# Mutating a minibinder against a Chitinophagaceae Hpt domain-containing protein

The target was an Hpt domain-containing protein from Chitinophagaceae.

Target sequence: MKNLNTHTPPFIVAPARELYDLSMLEEMDDAEYLHEMLAILLREAPKDLKEMKEALLVGNIDLVCQKAHKLKSSAGIIQAEKLVTIVDDIEVMGKNGATFNQLLCFIDNAALEYSCIEKALKIHLPELK

Starting binder: MSSRITKEDIEFLKDIAEKEGDPKKAMIRLAFLSDDTKEELKEMFKDNKTFKKIMKLFDEEFN

Modelled complex:
Amino acid sequence: MKNLNTHTPPFIVAPARELYDLSMLEEMDDAEYLHEMLAILLREAPKDLKEMKEALLVGNIDLVCQKAHKLKSSAGIIQAEKLVTIVDDIEVMGKNGATFNQLLCFIDNAALEYSCIEKALKIHLPELK
Amino acid sequence: MSSRITKEDIEFLKDIAEKEGDPKKAMIRLAFLSDDTKEELKEMFKDNKTFKKIMKLFDEEFN
Repeated sequence: MKNLNTHTPPFIVAPARELYDLSMLEEMDDAEYLHEMLAILLREAPKDLKEMKEALLVGNIDLVCQKAHKLKSSAGIIQAEKLVTIVDDIEVMGKNGATFNQLLCFIDNAALEYSCIEKALKIHLPELK
Repeated sequence: MSSRITKEDIEFLKDIAEKEGDPKKAMIRLAFLSDDTKEELKEMFKDNKTFKKIMKLFDEEFN
């Protein structure tokens, strides 16, 4: 392997941001539990994002905030700091009367960030569906 | 609202409450529940010392 050294171009974003950190789950020292919790995340997070957007479309801002609050907790399990920040902002903005377009933009950004997390998790742990 | 708490959720949390299982695993499981479900569990287990410890761990981690 002739290129295993420091010749990585500076705009490969591997060190700029971690999408998640599994250390909280890994501390349980139980691989079956870790995979079970990640399977729940992969099932529930897309559902929460979909329901959040549907709630916004019908003007139910309280439900937008409830779903953002739930997703914030579950994203926190994998220390997905960017996703946590985006959904925290959704909750705060919803409580402070943000416009439809402001909330929609952040919900779409949360969905994009989650899709990156999901893809990375499935590559790292291919036994996940 | 027929399934805010699944049967599996109740059985898992009852096991933790009765057998003093791993409170960190129970705390992590709570992070996937809605606020309405967590409030229902607080009422169901209001006199359970292990459950109170689990909720304290959850609040410290996520609130």

All structures and binding changes here were predicted by a computational model, not measured.

## T50->V + N63->G

Neither T50, in the binder's fourth helix, nor its terminal N63 had a steady target contact. The mutant's complex was predicted to be about as tight as the original, so the starting binder remained the current lead. Neither replacement found a lasting partner.

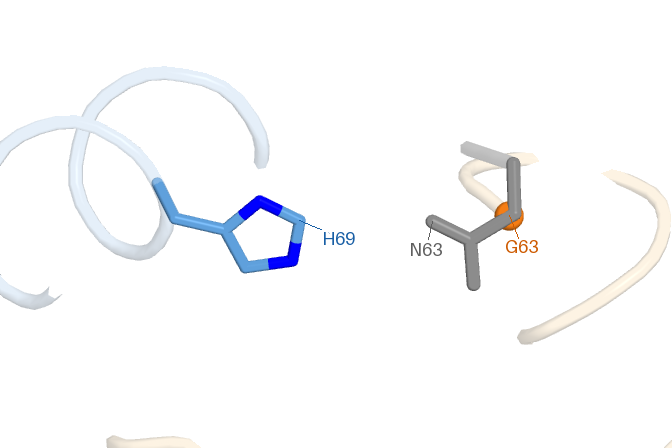
N63->G beside target H69, with the old side chain in gray, the new one in orange and target residues in blue. Only one of the repeated predictions is pictured each time, with dashes for its possible hydrogen bonds; the text follows the consensus of the predictions, so the two can differ.

## K25->F + F32->V

In the binder's second helix, K25 lay against target M28, D30 and Y33, forming a salt bridge with D30. F32 touched target M37, I40, L41, S74 and I77. With both mutations in place, predicted binding rose, and this became the current lead.

F25 lost the D30 contact but kept the others, including a backbone hydrogen bond to Y33. V32 touched only I40, while binder A31 and D35 gained hydrogen bonds to target S74 and H69. A smaller residue at 32 may have let the helix settle better, though this mutant could not separate the two mutations.

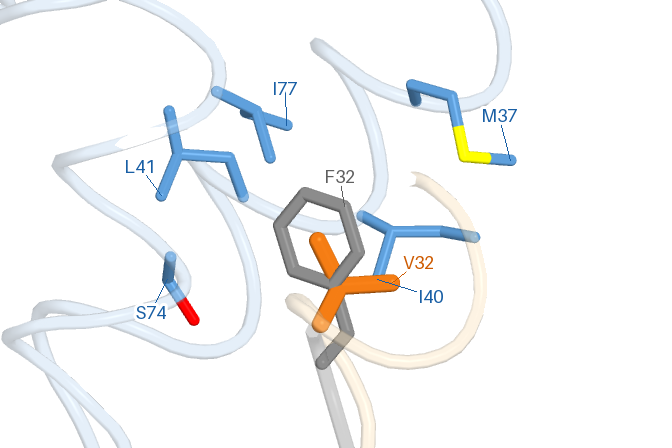
F32->V with target M37, I40, L41, S74 and I77.

## F12->E + F62->L

F12, in the binder's first helix, rested on target Y33, and F62, in the fourth, covered target M24, S73, G76 and I77. This mutant showed far poorer computed binding, and no reliable pose emerged. Losing two aromatic rings probably stripped away useful nonpolar packing, but either change could have been responsible.

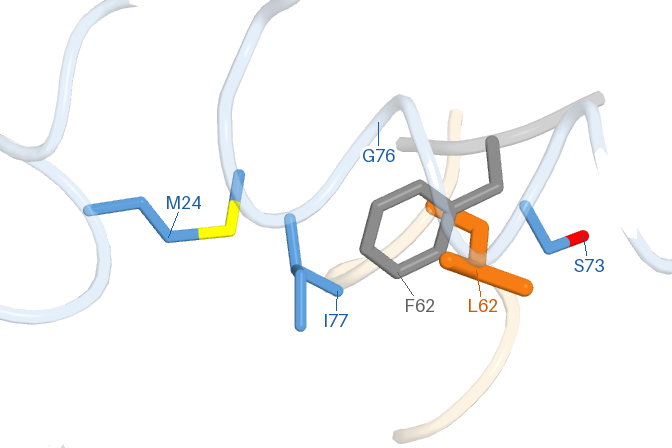
F62->L, overlaid on the earlier pose, with target M24, S73, G76 and I77.

## K24->Q

Binder K24, in the second helix, formed a salt bridge with target E27 and leaned on target M28. Placed in the current lead, glutamine shifted predicted binding unfavorably. Q24 still touched M28, but the salt bridge was gone, suggesting that positive charge helped here.

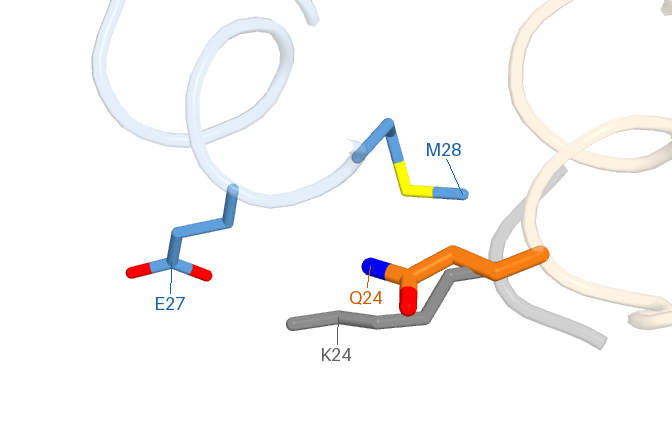
K24->Q with target E27 and M28.

## L33->V

L33, in the loop after the binder's second helix, only grazed target K70. After L33->V, the binder showed a predicted gain in affinity, and the mutant became the current lead.

V33 made a backbone hydrogen bond to K70, and binder K19 paired with target D30, although hydrogen bonds to target S74 and H69 dropped out. Since the new bond at 33 used the backbone, valine may have helped by reshaping the loop.

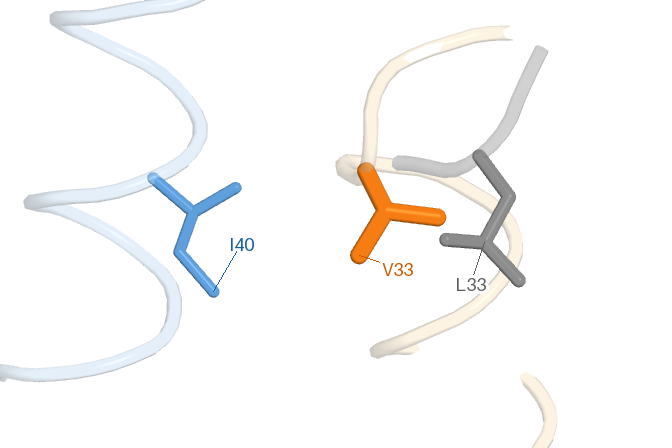
L33->V with target I40.

## V32->W

In the current lead, binder V32 sat against target I40, L41 and I77, with a backbone hydrogen bond to K70. The complex bearing tryptophan was predicted to be much looser, and the model could not place the binder with confidence. The large double ring was probably too bulky for this hydrophobic site.

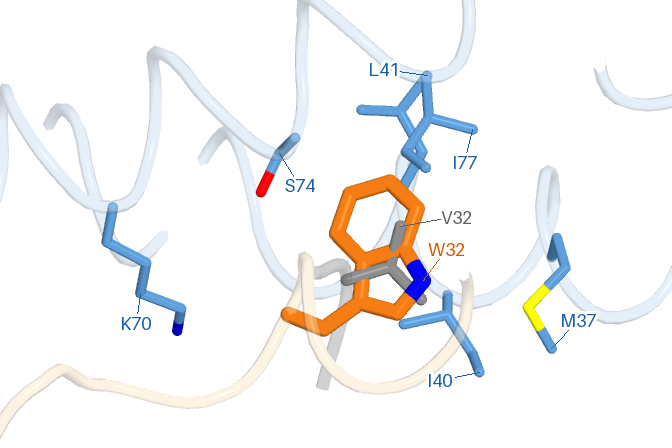
V32->W with target M37, I40, L41, K70, S74 and I77.

## R29->M

R29, in the binder's second helix, formed a salt bridge with target E36 and lay along target M37. With methionine in its place, computed binding fell sharply, and no dependable pose remained. Methionine can mimic arginine's greasy stem but not its charged tip, so the lost pairing with E36 was the likely cause.

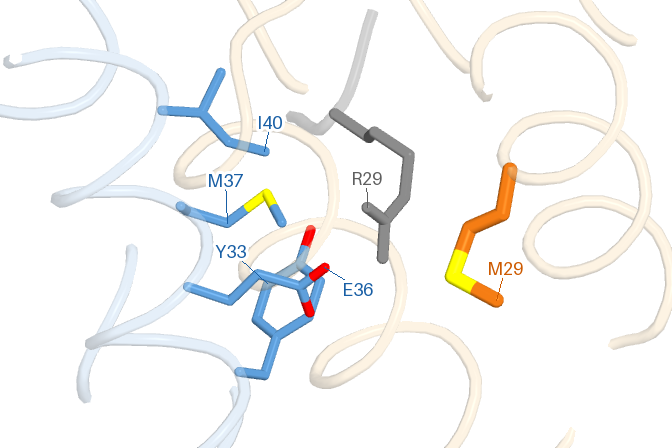
R29->M, overlaid on the earlier pose, with target Y33, E36, M37 and I40.

## T6->E

T6, in the binder's first helix, had no lasting contact with the target. The T6->E mutant showed better predicted binding and took over as the current lead.

E6 merely brushed target K70, too little contact to explain the gain, though their opposite charges may have helped. Elsewhere, binder A31 regained its backbone hydrogen bond with target S74, and binder E11 no longer sat near the like-charged target E36.

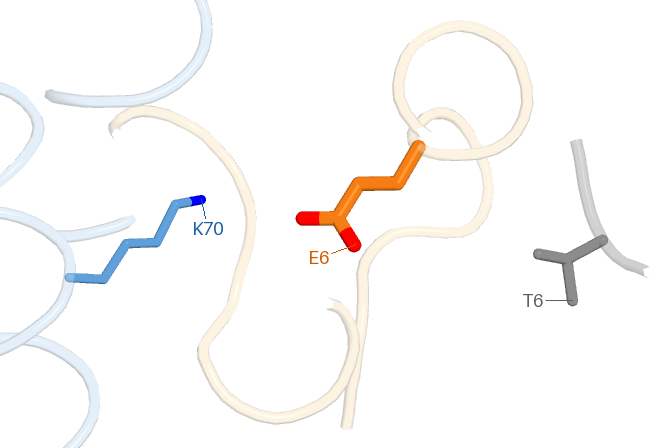
T6->E with target K70, the old binder overlaid on the new pose.

## F25->K + N63->G

Binder F25 touched target M28, D30 and Y33, while N63 skimmed target H69. Together, the two mutations moved predicted binding in the wrong direction.

K25 kept those partners and restored the D30 salt bridge, and G63 still skimmed H69. However, binder I28 lost contact with target Y33, and binder D35 lost its hydrogen bond to H69. The loss could not be assigned to either mutation alone.

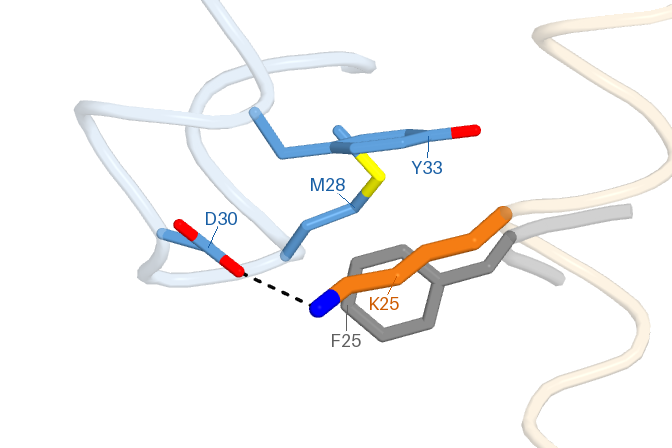
F25->K with target M28, D30 and Y33.

## E8->H + V32->F

E8, in the binder's first helix, had no steady partner, and V32 now touched target M37, I40 and S74. After these mutations, the binder lost predicted affinity relative to the current lead.

H8 found no partner either. F32 added target L41 and I77, but binder F25 came away from target D30. Touching more of the target did not ensure a better modelled fit.

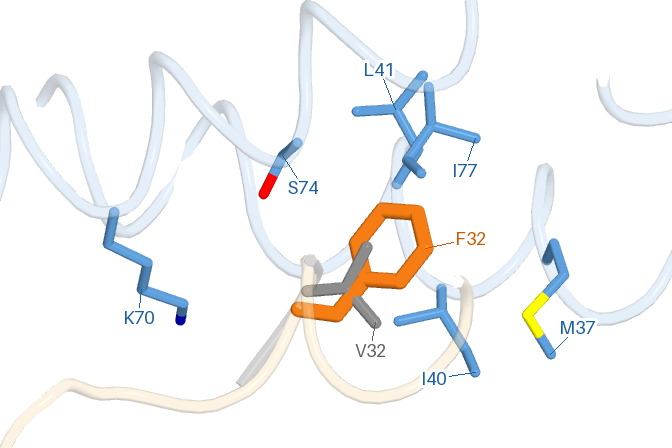
V32->F with target M37, I40, L41, K70, S74 and I77.

## E8->H + R29->M

Binder E8 made no steady contact, whereas R29 paired with target E36 and rested on M37 and I40. The double mutant's complex was predicted to be far looser.

The pose shifted, H8 stayed unengaged and M29 retained only I40. R29->M alone had already been very costly in an earlier lead, making it the likelier culprit.

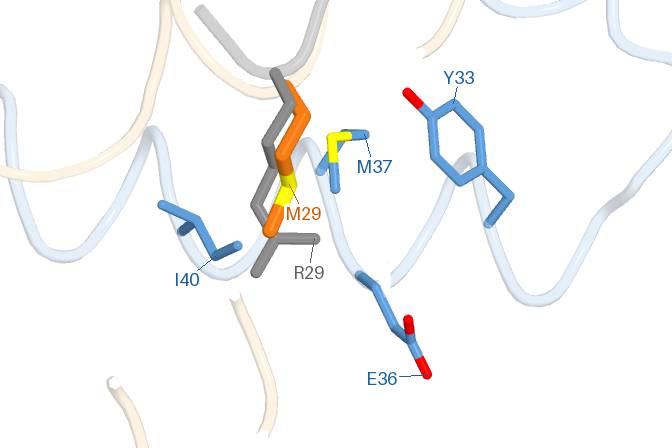
R29->M with target Y33, E36, M37 and I40.

## F12->Y

The ring of binder F12 rested on target Y33. With tyrosine there, predicted binding fell. Y12 hardly reached Y33, and binder V32 lost contact with target S74. Like glutamate earlier, tyrosine brought polarity to a position that seemed to prefer a plain nonpolar ring.

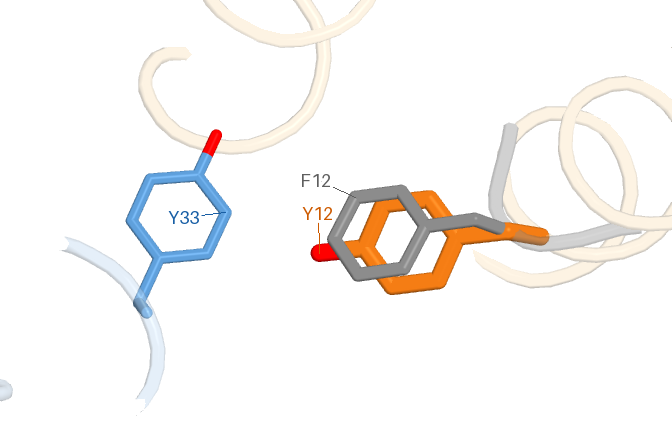
F12->Y with target Y33.

## N63->G

The binder's last residue, N63, made only glancing contact with target H69. The single mutant showed much poorer computed binding.

G63 gained a backbone hydrogen bond to H69, but binder D35 lost its own bond to that residue. The backbone bond between binder A31 and target S74 also vanished, and binder D9 approached the like-charged target E36.

This rearrangement may explain the drop, but the effect seemed to depend on context: N63->G had been neutral alongside T50->V in the starting binder, and less costly alongside F25->K. It also meant that lysine 25 could not be blamed for that pair's loss.

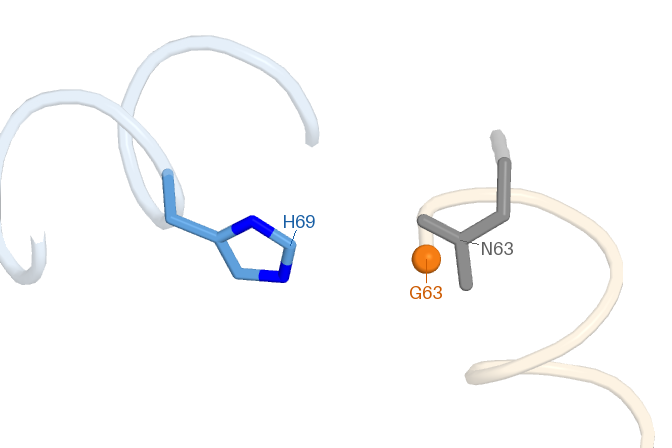
N63->G with target H69.

## F12->Y + V32->F

Binder F12 touched target Y33, and V32 touched target M37, I40 and S74. Added to the current lead, the pair shifted modelled binding unfavorably.

Y12 again slipped almost clear of Y33. F32 reached target L41 and I77, while binder A31 lost its backbone bond with S74. The extra packing evidently did not make up for these losses.

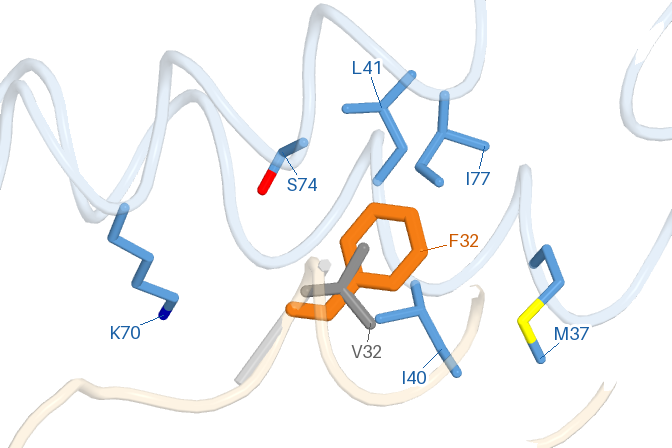
V32->F with target M37, I40, L41, K70, S74 and I77.

## V32->F

Here the only mutation was at binder V32, which sat on target M37, I40 and S74. After it, predicted affinity was lower than in the current lead.

F32 gained L41 and I77 but left M37. Binder F12, D35 and F58 lost their packing against target Y33, H69 and S73, respectively. Taken with the tryptophan result, this suggested that bulk at 32 disturbed the surrounding interface, and that F32->V had contributed to the early gain.

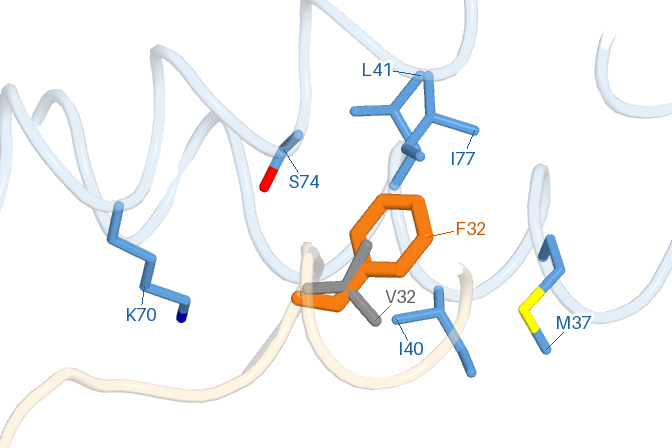
V32->F with target M37, I40, L41, K70, S74 and I77.

## I28->L + V32->F

I28, in the binder's second helix, nestled among target M24, L25, M28, Y33, M37 and I77, and V32 touched M37, I40 and S74. The complex with both mutations was predicted to be far looser.

L28 kept only M24, M28 and I77, while F32 added L41. Because V32->F alone had cost less, leucine probably deepened the loss, its different branching fitting the pocket less well than isoleucine's.

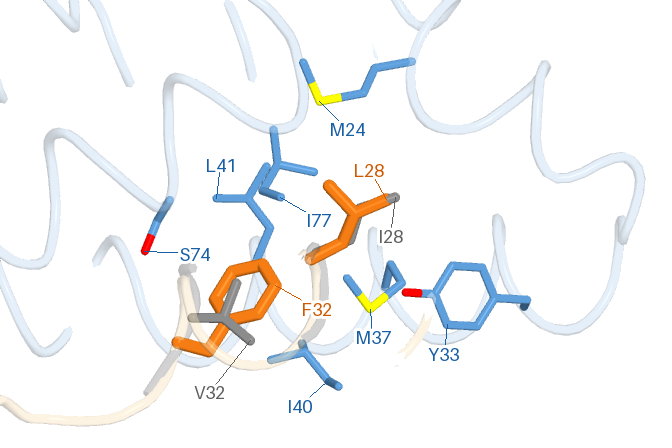
I28->L + V32->F with target M24, Y33, M37, I40, L41, S74 and I77.

## D35->N

D35, in the binder's third helix, lay against target H69 and hydrogen-bonded to it. With asparagine in place, predicted binding fell steeply, and no trustworthy pose was found. The two side chains are similar in size, so the negative charge probably mattered, whether for engaging histidine or for holding the binder's local shape.

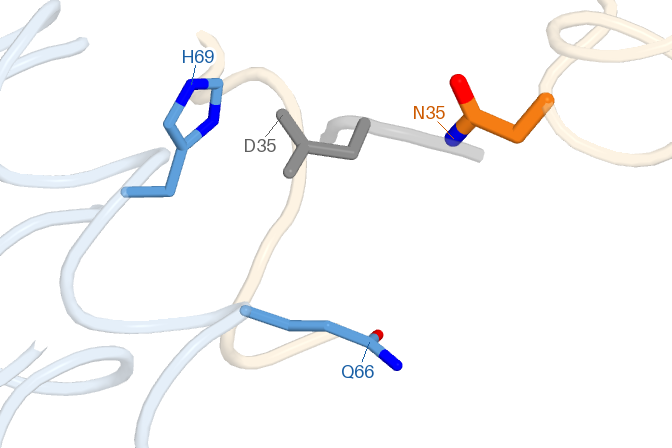
D35->N, overlaid on the earlier pose, with target Q66 and H69.

## The final design

The best design carried T6->E + K25->F + F32->V + L33->V. Its predicted binding was far better than the starting binder's, and its interface was modelled with confidence.

Final binder: MSSRIEKEDIEFLKDIAEKEGDPKFAMIRLAVVSDDTKEELKEMFKDNKTFKKIMKLFDEEFN

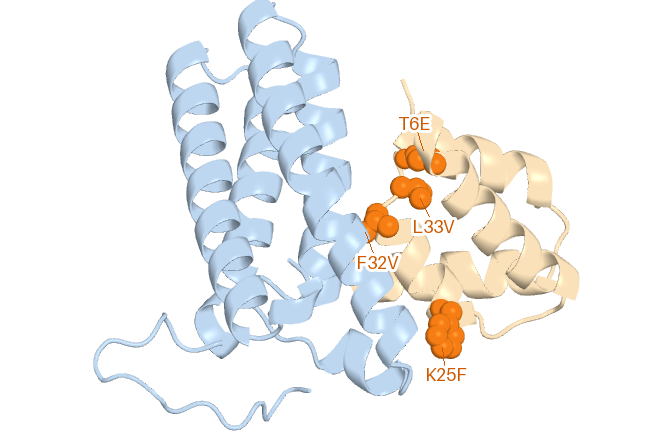
The final complex, with the target in pale blue, the binder in pale orange and the mutated side chains as orange spheres.

## What this target wants

The predictions favored a hydrophobic center built on the binder's second helix: isoleucine at 28, reaching into the pocket around target M24, M28, Y33, M37 and I77, and a compact valine at 32 against M37 and I40. Between them, binder A31 bonded to target S74 through its backbone. Phenylalanines flanked this center, with binder F12 and F25 on target Y33 and F62 near I77, though F25 and F62 were never tested alone.

At the edges, the model favored arginine at 29 for target E36, aspartate at 35 for target H69, and lysine at 24, although its salt bridge to target E27 was absent from the final pose. Glutamate at 6, valine at 33 and asparagine at 63 were preferred for less direct reasons.

The predictions argued against large rings at 32, polar groups at 12, removing the charge at 24, 29 or 35, and probably leucine at 28.